# Seventeen residues of context: mutating a nanobody against a TetR C-terminal domainPlease discard the title line above, which was a false start. The document begins here.

# Mutating a nanobody against a TetR C-terminal domain

The target is a TetR C-terminal Firmicutes type domain-containing protein from Paenibacillus.

Target sequence: MIKEWGTEYENSESPNIVASLFGHYKKHKDSYLMLYRSGLSYLVLDNIKAVCGPKPDQEDLPAYFSDWFAGALFGWIDEWITRGMKQEPEEMARLLEEVDRRSKAMS

Starting nanobody, numbered sequentially from its first residue: QVQLVESGGGLVQPGGRLRLSCAASGFGFFQYAMQWYRQSPGTERELVAAIDLLSGKIDYGDSVKGRFTISRDNAKTTVYLEMNSLKPEDTATYYCSAVSAFGRYWGRGTQVTVSS

Modelled complex:
């Protein structure tokens, strides 16, 4: 599942990693709901970190920045799955971007 | 809303220099890179220069390497392109671009014309 997404993202003319990830989870909804019912939701965090978390040869600051983003994205995807994936992926990406923007403006 | 506003374009003679500016606003925390692209009529848009916002790594297009310099201010809200030894072939609309977790954003562009 996550390997398929990686190929789609690399071929994108307009890379939007957030919308692409929400799209992946919506496309495979039944599989991910089964993971949640089986107590395997931690695999979603593992997948997100593999996609947008730290790389092996990365300097500490960029690495922990990437992990901060991966954790935030996991929280959003996890809550969205728990609520039944009601919003379309593009709306979820827009909402997350707005929260990110407002959070920066308040800091 | 994310906004990118370019300035500093104009008409200059061959061998001249210009400094382009790109003021960025409305971004959150998860922004990765700022870039300069250019496009002449009838051609595809080409990468001129890029800077990674965390590492500071810089890349240049082959046709401008050694002549152009990308930099940014300490507040990380403005990116510059110093253009030296300008040639007629550098004539183009220059676009600022930003890459974030949420996509790629473009400014409206600023015209640079290198002509006798």

Nothing here was measured in a lab: the structures are computed, and each effect is called from how a structure prediction model scores the interface.

## S100D

What happens when Ser100, in the nanobody's CDR3 loop, becomes an acid? Predicted binding is weaker, so the starting design stays the incumbent, meaning the best design so far. Ser100 has no steady contact with the target. Asp100 of the mutant forms a salt bridge with the target's Arg101, and the binder's Val2 and Tyr105 also gain contacts with that arginine. But the new acid also sits close to the target's Glu97. Repulsion between these two negative charges may cost more than the salt bridge returns.

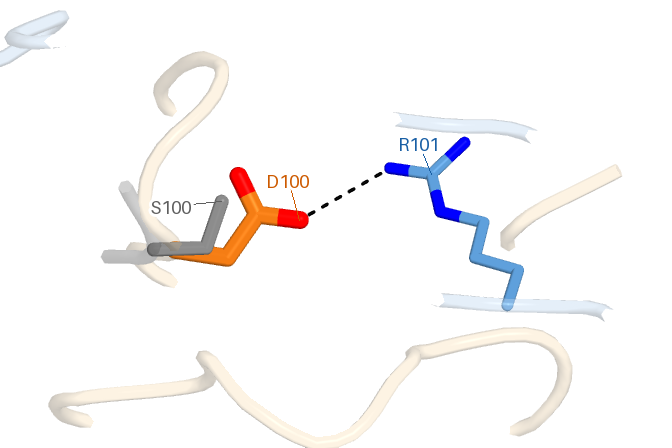
Close-up of S100D, with the old side chain in gray, the new one in orange and the target's Arg101 in blue. These views use one predicted model apiece and draw its polar contacts as dashes; the text goes by what most predictions agree on, which may be fewer bonds.

## F29V + F30Y

Can two neighboring phenylalanines in CDR1 give way to a valine and a tyrosine? Predicted binding is weaker for this double mutant. In the incumbent, Phe29 lies against the target's Trp68, Ser103 and Lys104. Val29 keeps Trp68 and Lys104, picks up Phe65 and loses Ser103. Tyr30 holds on to the target's Phe65, Phe69 and Asp100 but loses Phe30's contact with Trp68. Both backbone hydrogen bonds to the target's Asp100 survive. The smaller valine may cover less of the surface, though the pair can't show which mutation matters more.

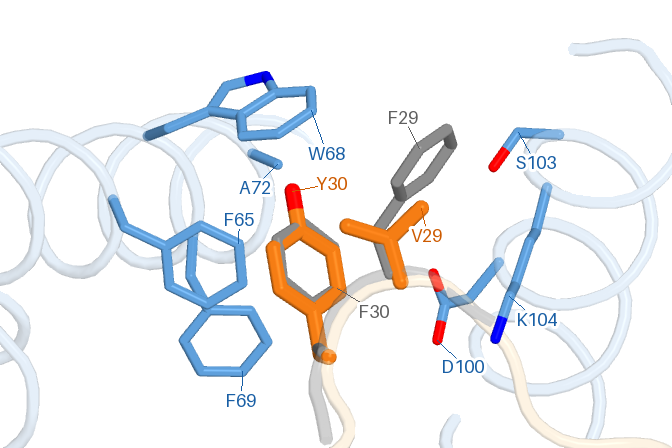
Close-up of F29V and F30Y, with the target's Phe65, Trp68, Phe69, Ala72, Asp100, Ser103 and Lys104.

## G28K

Is there a use for a long, positively charged side chain at Gly28, also in CDR1? Predicted binding is much weaker, and the incumbent stands. Gly28 makes only slight contact with the target's Asp100, Arg101 and Lys104. For Lys28 the model doesn't settle on a placement it trusts, so its contacts can't be read. One plausible reason is bulk: glycine has no side chain, and lysine needs space beside the target that may not be there.

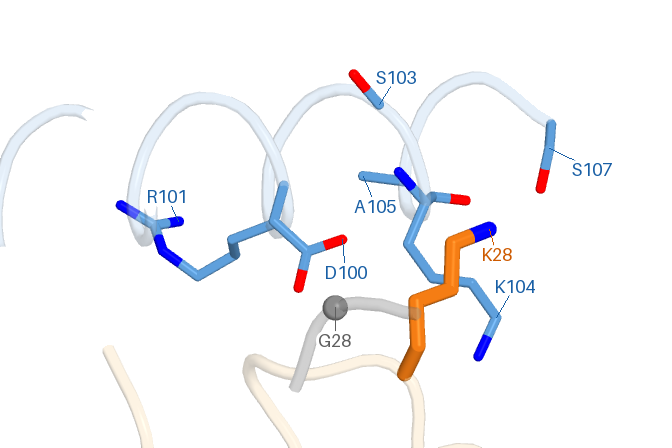
Close-up of G28K, laid onto the earlier design's pose, with the target's Asp100, Arg101, Ser103, Lys104, Ala105 and Ser107.

## F29L

What if Phe29 alone changes, to a leucine that is still greasy but has no ring? Predicted binding is weaker. Leu29 still rests on the target's Trp68 and Lys104, and its backbone still hydrogen-bonds to the target's Asp100. The contact with the target's Ser103 is gone. With only one mutation, the loss belongs to position 29. Leucine is nonpolar too, so the likely shortfall is the broad, flat aromatic ring.

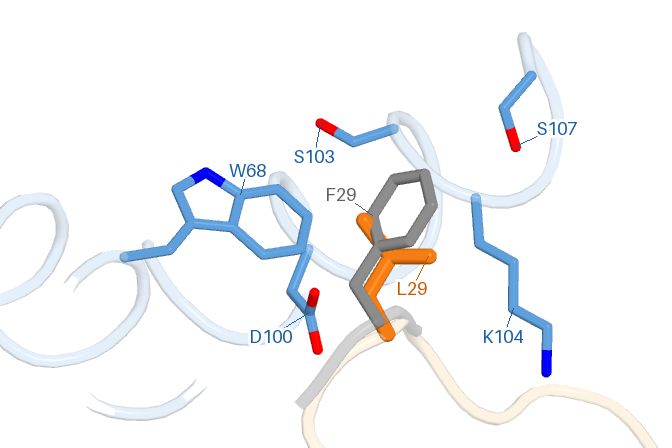
Close-up of F29L, with the target's Trp68, Asp100, Ser103, Lys104 and Ser107.

## F29K + A101H

How does the interface take a lysine at position 29 together with a histidine at position 101, in CDR3? Predicted binding is much weaker for the double mutant. In the incumbent, Phe29 covers the target's Trp68, Ser103 and Lys104, while Ala101 touches the target's Phe69 and shares backbone-to-backbone hydrogen bonds with Ile17 and Val18. Neither new residue gets a reliable modelled position. Lys29 would bring a positive charge toward the target's Lys104, which may hurt, but the blame can't be divided between the two mutations.

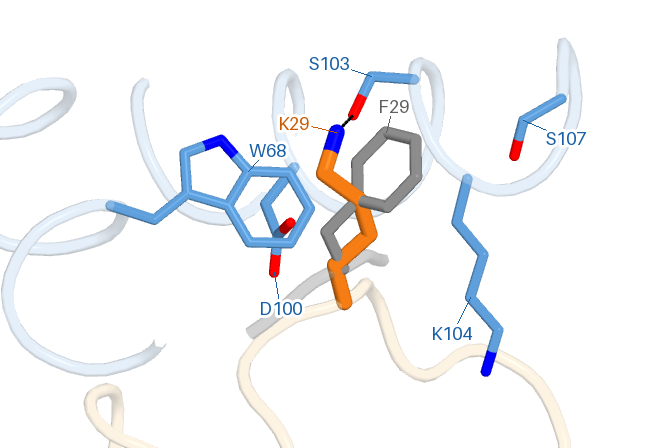
Close-up of F29K, with the target's Trp68, Asp100, Ser103, Lys104 and Ser107.

## F29S

And a small, polar serine at position 29? Predicted binding is weaker. Ser29 keeps the contact with the target's Trp68 and the backbone hydrogen bond to Asp100, but loses both Ser103 and Lys104. The effect reaches CDR3, where the binder's Phe102 no longer touches the target's Asp100. Serine is probably too small to cover what the phenylalanine covered, and it offers little greasy surface to the tryptophan.

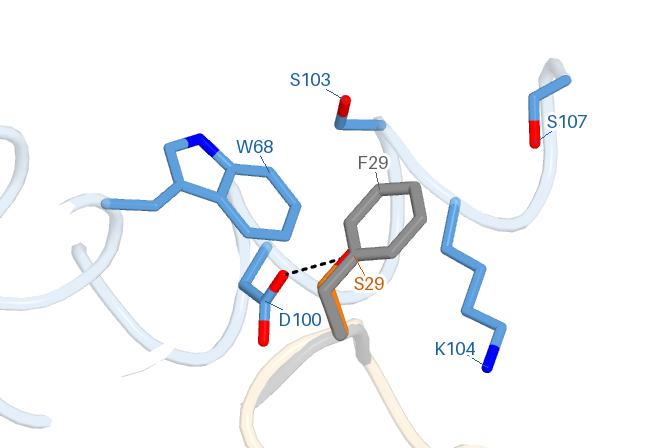
Close-up of F29S, with the target's Trp68, Asp100, Ser103, Lys104 and Ser107.

## A101E

Would an acidic side chain suit position 101 in CDR3? Predicted binding is much weaker, and Ala101 stays. This alanine touches the target's Phe69, and its backbone pairs with the backbones of the target's Ile17 and Val18. Once glutamate replaces it, the model gives no dependable placement, so there are no new contacts to compare. Glutamate is larger than alanine and charged, a likely mismatch with three nonpolar target residues.

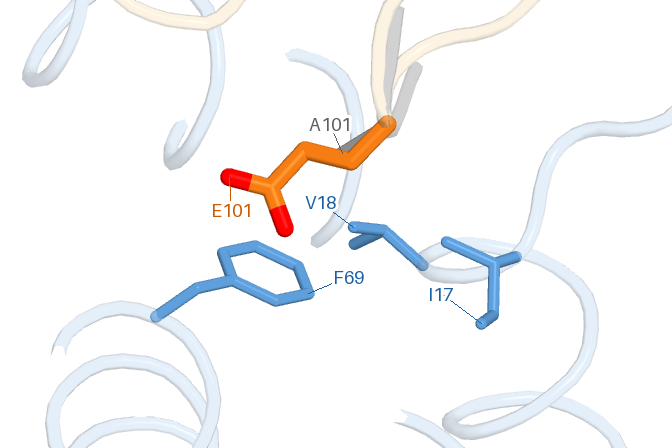
Close-up of A101E, laid onto the earlier design's pose, with the target's Ile17, Val18 and Phe69.

## G103I

What does a bulky, greasy side chain do at Gly103, two residues further along CDR3? Predicted binding is much weaker. Gly103 only grazes the target's Pro15 and Asn16, so little direct contact was at stake. The mutant's isoleucine has no trustworthy modelled position. Its branched side chain may simply be too big for a spot where glycine lets the loop run close to the target.

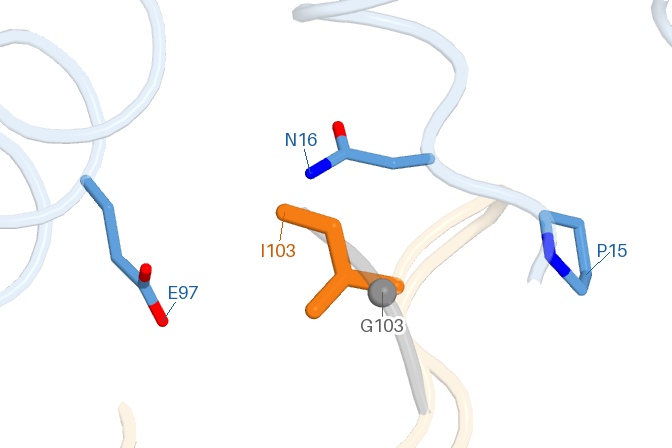
Close-up of G103I, laid onto the earlier design's pose, with the target's Pro15, Asn16 and Glu97.

## F102E

Between those two positions sits Phe102. Can it be exchanged for glutamate? Predicted binding is much weaker. Phe102 reaches the target's Val18, Leu96, Glu97 and Asp100, and its backbone hydrogen-bonds to Asn16. The model can't place Glu102 with confidence, so the fate of each contact is unknown. The chemistry does look unfavorable: a negative charge replaces a nonpolar ring right beside two target acids, Glu97 and Asp100.

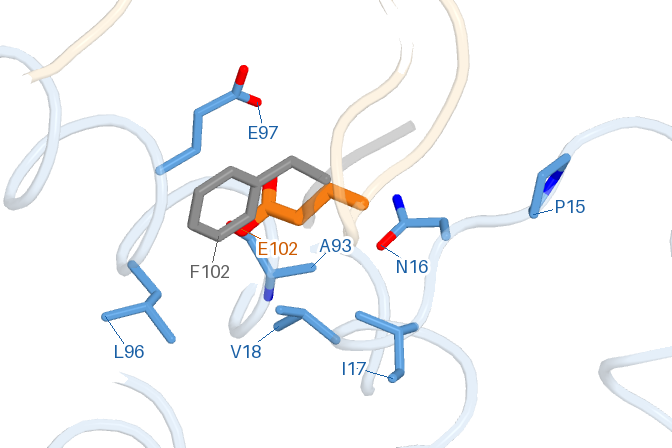
Close-up of F102E, laid onto the earlier design's pose, with the target's Pro15, Asn16, Ile17, Val18, Ala93, Leu96 and Glu97.

## G28N

Position 28 in CDR1 comes up again, this time with asparagine, which is shorter than lysine and uncharged. Does that change the picture? Predicted binding is again much weaker, and the glycine remains. Gly28's light contacts with the target's Asp100, Arg101 and Lys104 can't be compared with those of Asn28, whose position is not reliably modelled. Since a charged and an uncharged side chain both do badly here, lack of room is a more likely cause than charge.

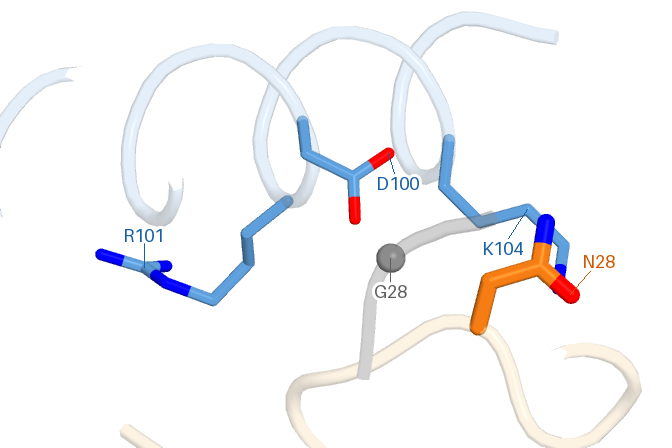
Close-up of G28N, laid onto the earlier design's pose, with the target's Asp100, Arg101 and Lys104.

## A101L + G103N

How does CDR3 respond to a leucine at position 101 and an asparagine at position 103, made together? Predicted binding is weaker. Leu101 still touches the target's Phe69, but the backbone hydrogen bonds with Ile17 and Val18 are lost. Asn103 leaves the neighborhood of the target's Pro15 and Asn16 for a faint contact with Glu97. The binder's Phe102 gains the target's Trp76, which doesn't make up the difference. The larger side chains may push the loop's backbone away from its partners, though the pair doesn't reveal which one is responsible.

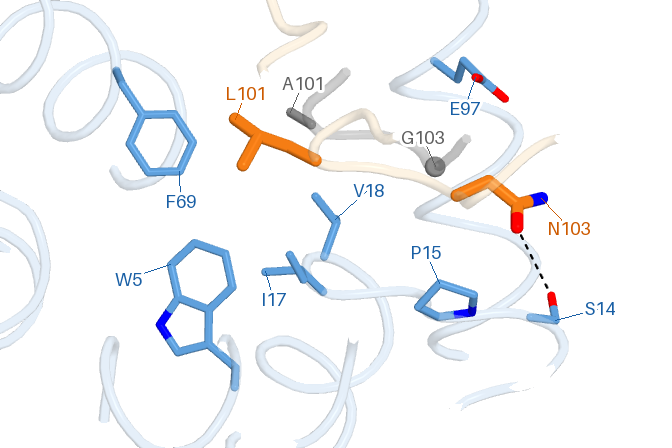
Close-up of A101L and G103N, with the target's Trp5, Ser14, Pro15, Ile17, Val18, Phe69 and Glu97.

## F102I + Y105W

Can CDR3 trade Phe102 for isoleucine while Tyr105 becomes tryptophan? Predicted binding is much weaker. The incumbent's Phe102 touches the target's Val18, Leu96, Glu97 and Asp100 and holds Asn16 through its backbone, while Tyr105 hydrogen-bonds to Glu97. Neither replacement settles into a believable pose. Isoleucine lacks the aromatic ring and tryptophan lacks tyrosine's hydroxyl, so either loss could contribute, and the two can't be separated.

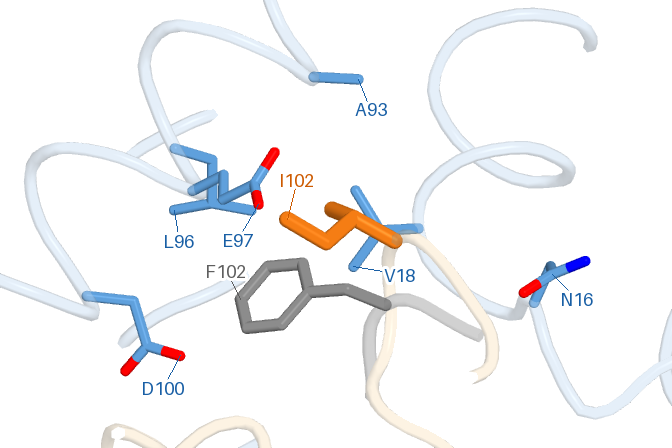
Close-up of F102I, with the target's Asn16, Val18, Ala93, Leu96, Glu97 and Asp100.

## M34R

What does an arginine do in place of Met34, a CDR1 residue with no steady contact with the target? Predicted binding is stronger, and M34R is carried forward in the new incumbent. Arg34 doesn't touch the target steadily either. The changes appear nearby: the binder's Phe30 now reaches the target's Ala72 and Trp76, and Phe102 reaches Trp76 as well. These extra aromatic and nonpolar contacts fit the gain, but the contacts don't show how the arginine brings them about.

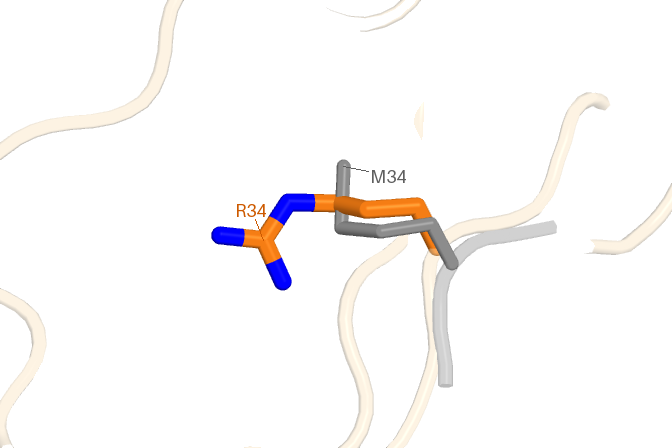
Close-up of M34R, where no target residue is close enough to be drawn.

## L54M + S55T

Moving to CDR2, what do methionine at position 54 and threonine at position 55 do to the M34R design? Predicted binding is stronger again, and both mutations join M34R in the incumbent. Met54 touches the same target residues as Leu54 did: Leu61, Pro62 and Phe65. Ser55 had no steady contact, whereas Thr55 now meets the target's Pro62. Threonine's extra methyl group may account for that new contact, but the two mutations were made together, so the gain belongs to the pair.

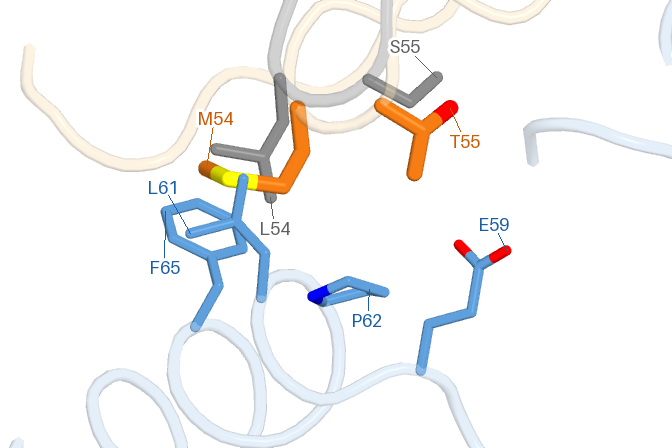
Close-up of L54M and S55T, with the target's Glu59, Leu61, Pro62 and Phe65.

## F102Y

Does a hydroxyl help at position 102 if the aromatic ring stays? Predicted binding is weaker, so Phe102 is kept. Tyr102 does gain a side-chain hydrogen bond to the target's Asp100, and it keeps the backbone bond to Asn16 along with contacts to Val18, Leu96, Glu97 and Asp100. It loses the target's Trp76, however, and so does the binder's Phe30. A polar group in a largely greasy contact may cost more than one new hydrogen bond brings.

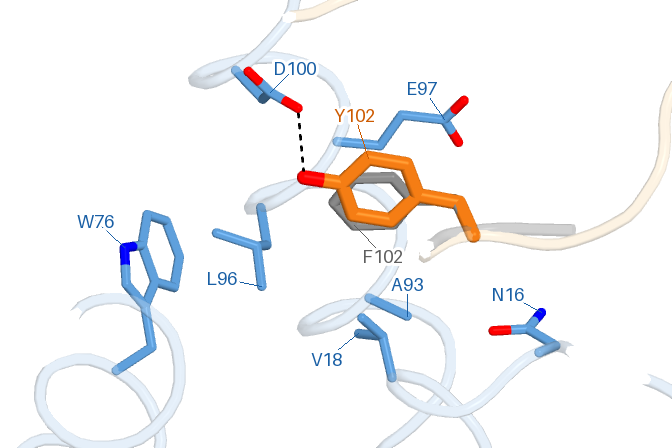
Close-up of F102Y, with the target's Asn16, Val18, Trp76, Ala93, Leu96, Glu97 and Asp100.

## Y32F

What about the reverse swap in CDR1, removing the hydroxyl from Tyr32? Predicted binding is essentially unchanged, and the incumbent stays as it is. Tyr32 lies against the target's Phe65. Phe32 does the same and also touches Phe69. The extra contact brings no visible benefit, and the hydroxyl seems to matter little here.

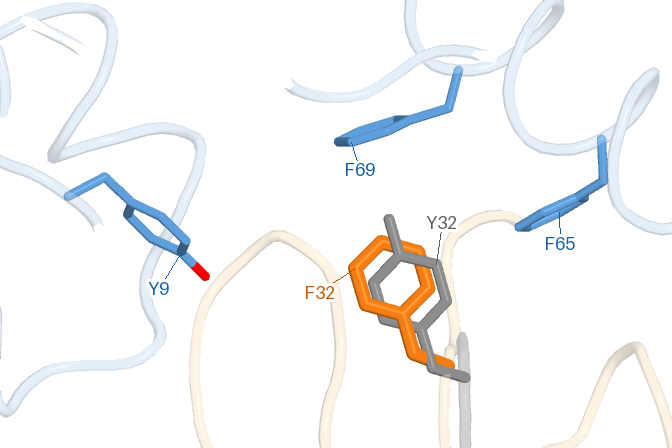
Close-up of Y32F, with the target's Tyr9, Phe65 and Phe69.

## G26Y

Can Gly26, at the start of CDR1, carry a large aromatic side chain? Predicted binding is much weaker. Gly26 has only a slight contact with the target's Arg101, and Tyr26 makes a fuller one. But the whole pose shifts. The binder's Phe29 gives up the target's Ser103, Lys104 and Ser107 and turns up against Phe65 and Phe69 instead. The likely reason is size: making room for tyrosine seems to disturb a better arrangement next door.

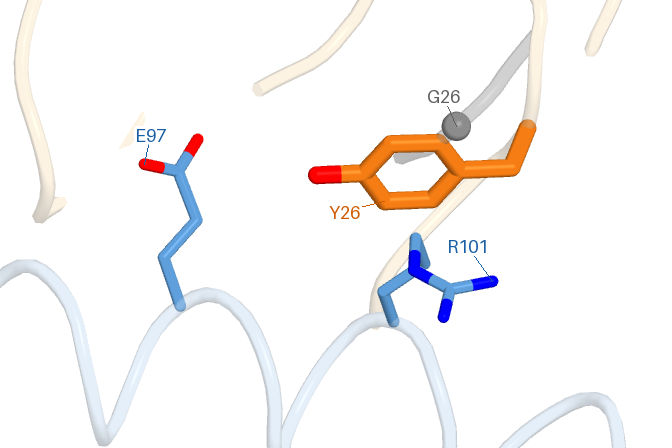
Close-up of G26Y, with the target's Glu97 and Arg101.

## The final design

The best design is the start plus M34R, L54M and S55T. Its predicted binding is much stronger than the starting design's, although the model is only moderately confident in the interface.

Final nanobody: QVQLVESGGGLVQPGGRLRLSCAASGFGFFQYARQWYRQSPGTERELVAAIDLMTGKIDYGDSVKGRFTISRDNAKTTVYLEMNSLKPEDTATYYCSAVSAFGRYWGRGTQVTVSS

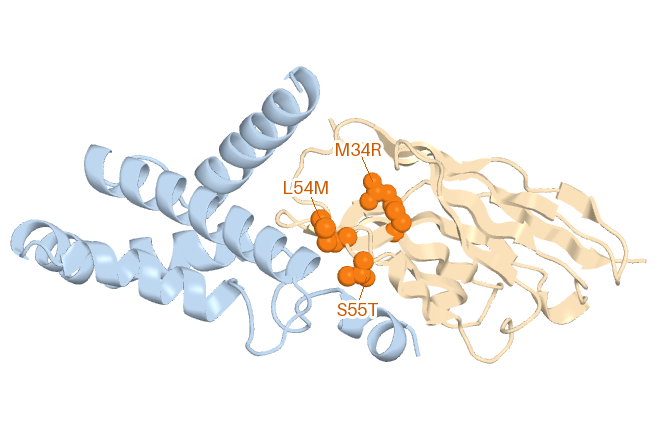
The whole final complex, with the target in pale blue, the binder in pale orange and the side chains that differ from the start as orange spheres.

## What this target wants from a binder

The predictions favor aromatic side chains against the target's greasy helical surface. Phe29 is the clearest case in CDR1: leucine and serine each weaken predicted binding on their own, and valine and lysine do no better within pairs. Phe30 reaches Phe65, Trp68, Phe69, Ala72 and Trp76 on the target, so a phenylalanine looks well suited, though its only replacement, tyrosine, was tried alongside F29V. At position 32, tyrosine and phenylalanine serve about equally.

In CDR3, Phe102 is favored. Even tyrosine is predicted to be weaker and glutamate much weaker, while isoleucine failed only in company with Y105W. Position 101 seems to want a small residue that leaves its backbone free to pair with the target. Glutamate is poor there by itself, and histidine and leucine did badly in pairs. Tyr105, with its hydrogen bond to the target's Glu97, is worth keeping, but its own contribution was never isolated.

In CDR2, nonpolar contact with the target's Leu61, Pro62 and Phe65 is favored, with methionine and threonine at 54 and 55 supported as a pair. Arginine at position 34 is supported by itself, even without touching the target.

Two things are best avoided. One is adding side chains at Gly26, Gly28 or Gly103, where the single mutants tried are all predicted to be much weaker. The other is placing acids near the target's Glu97 and Asp100: both S100D and F102E weaken predicted binding, and the salt bridge that S100D gains doesn't rescue it. More broadly, a new contact is not a gain if it displaces the aromatic residues that already fit.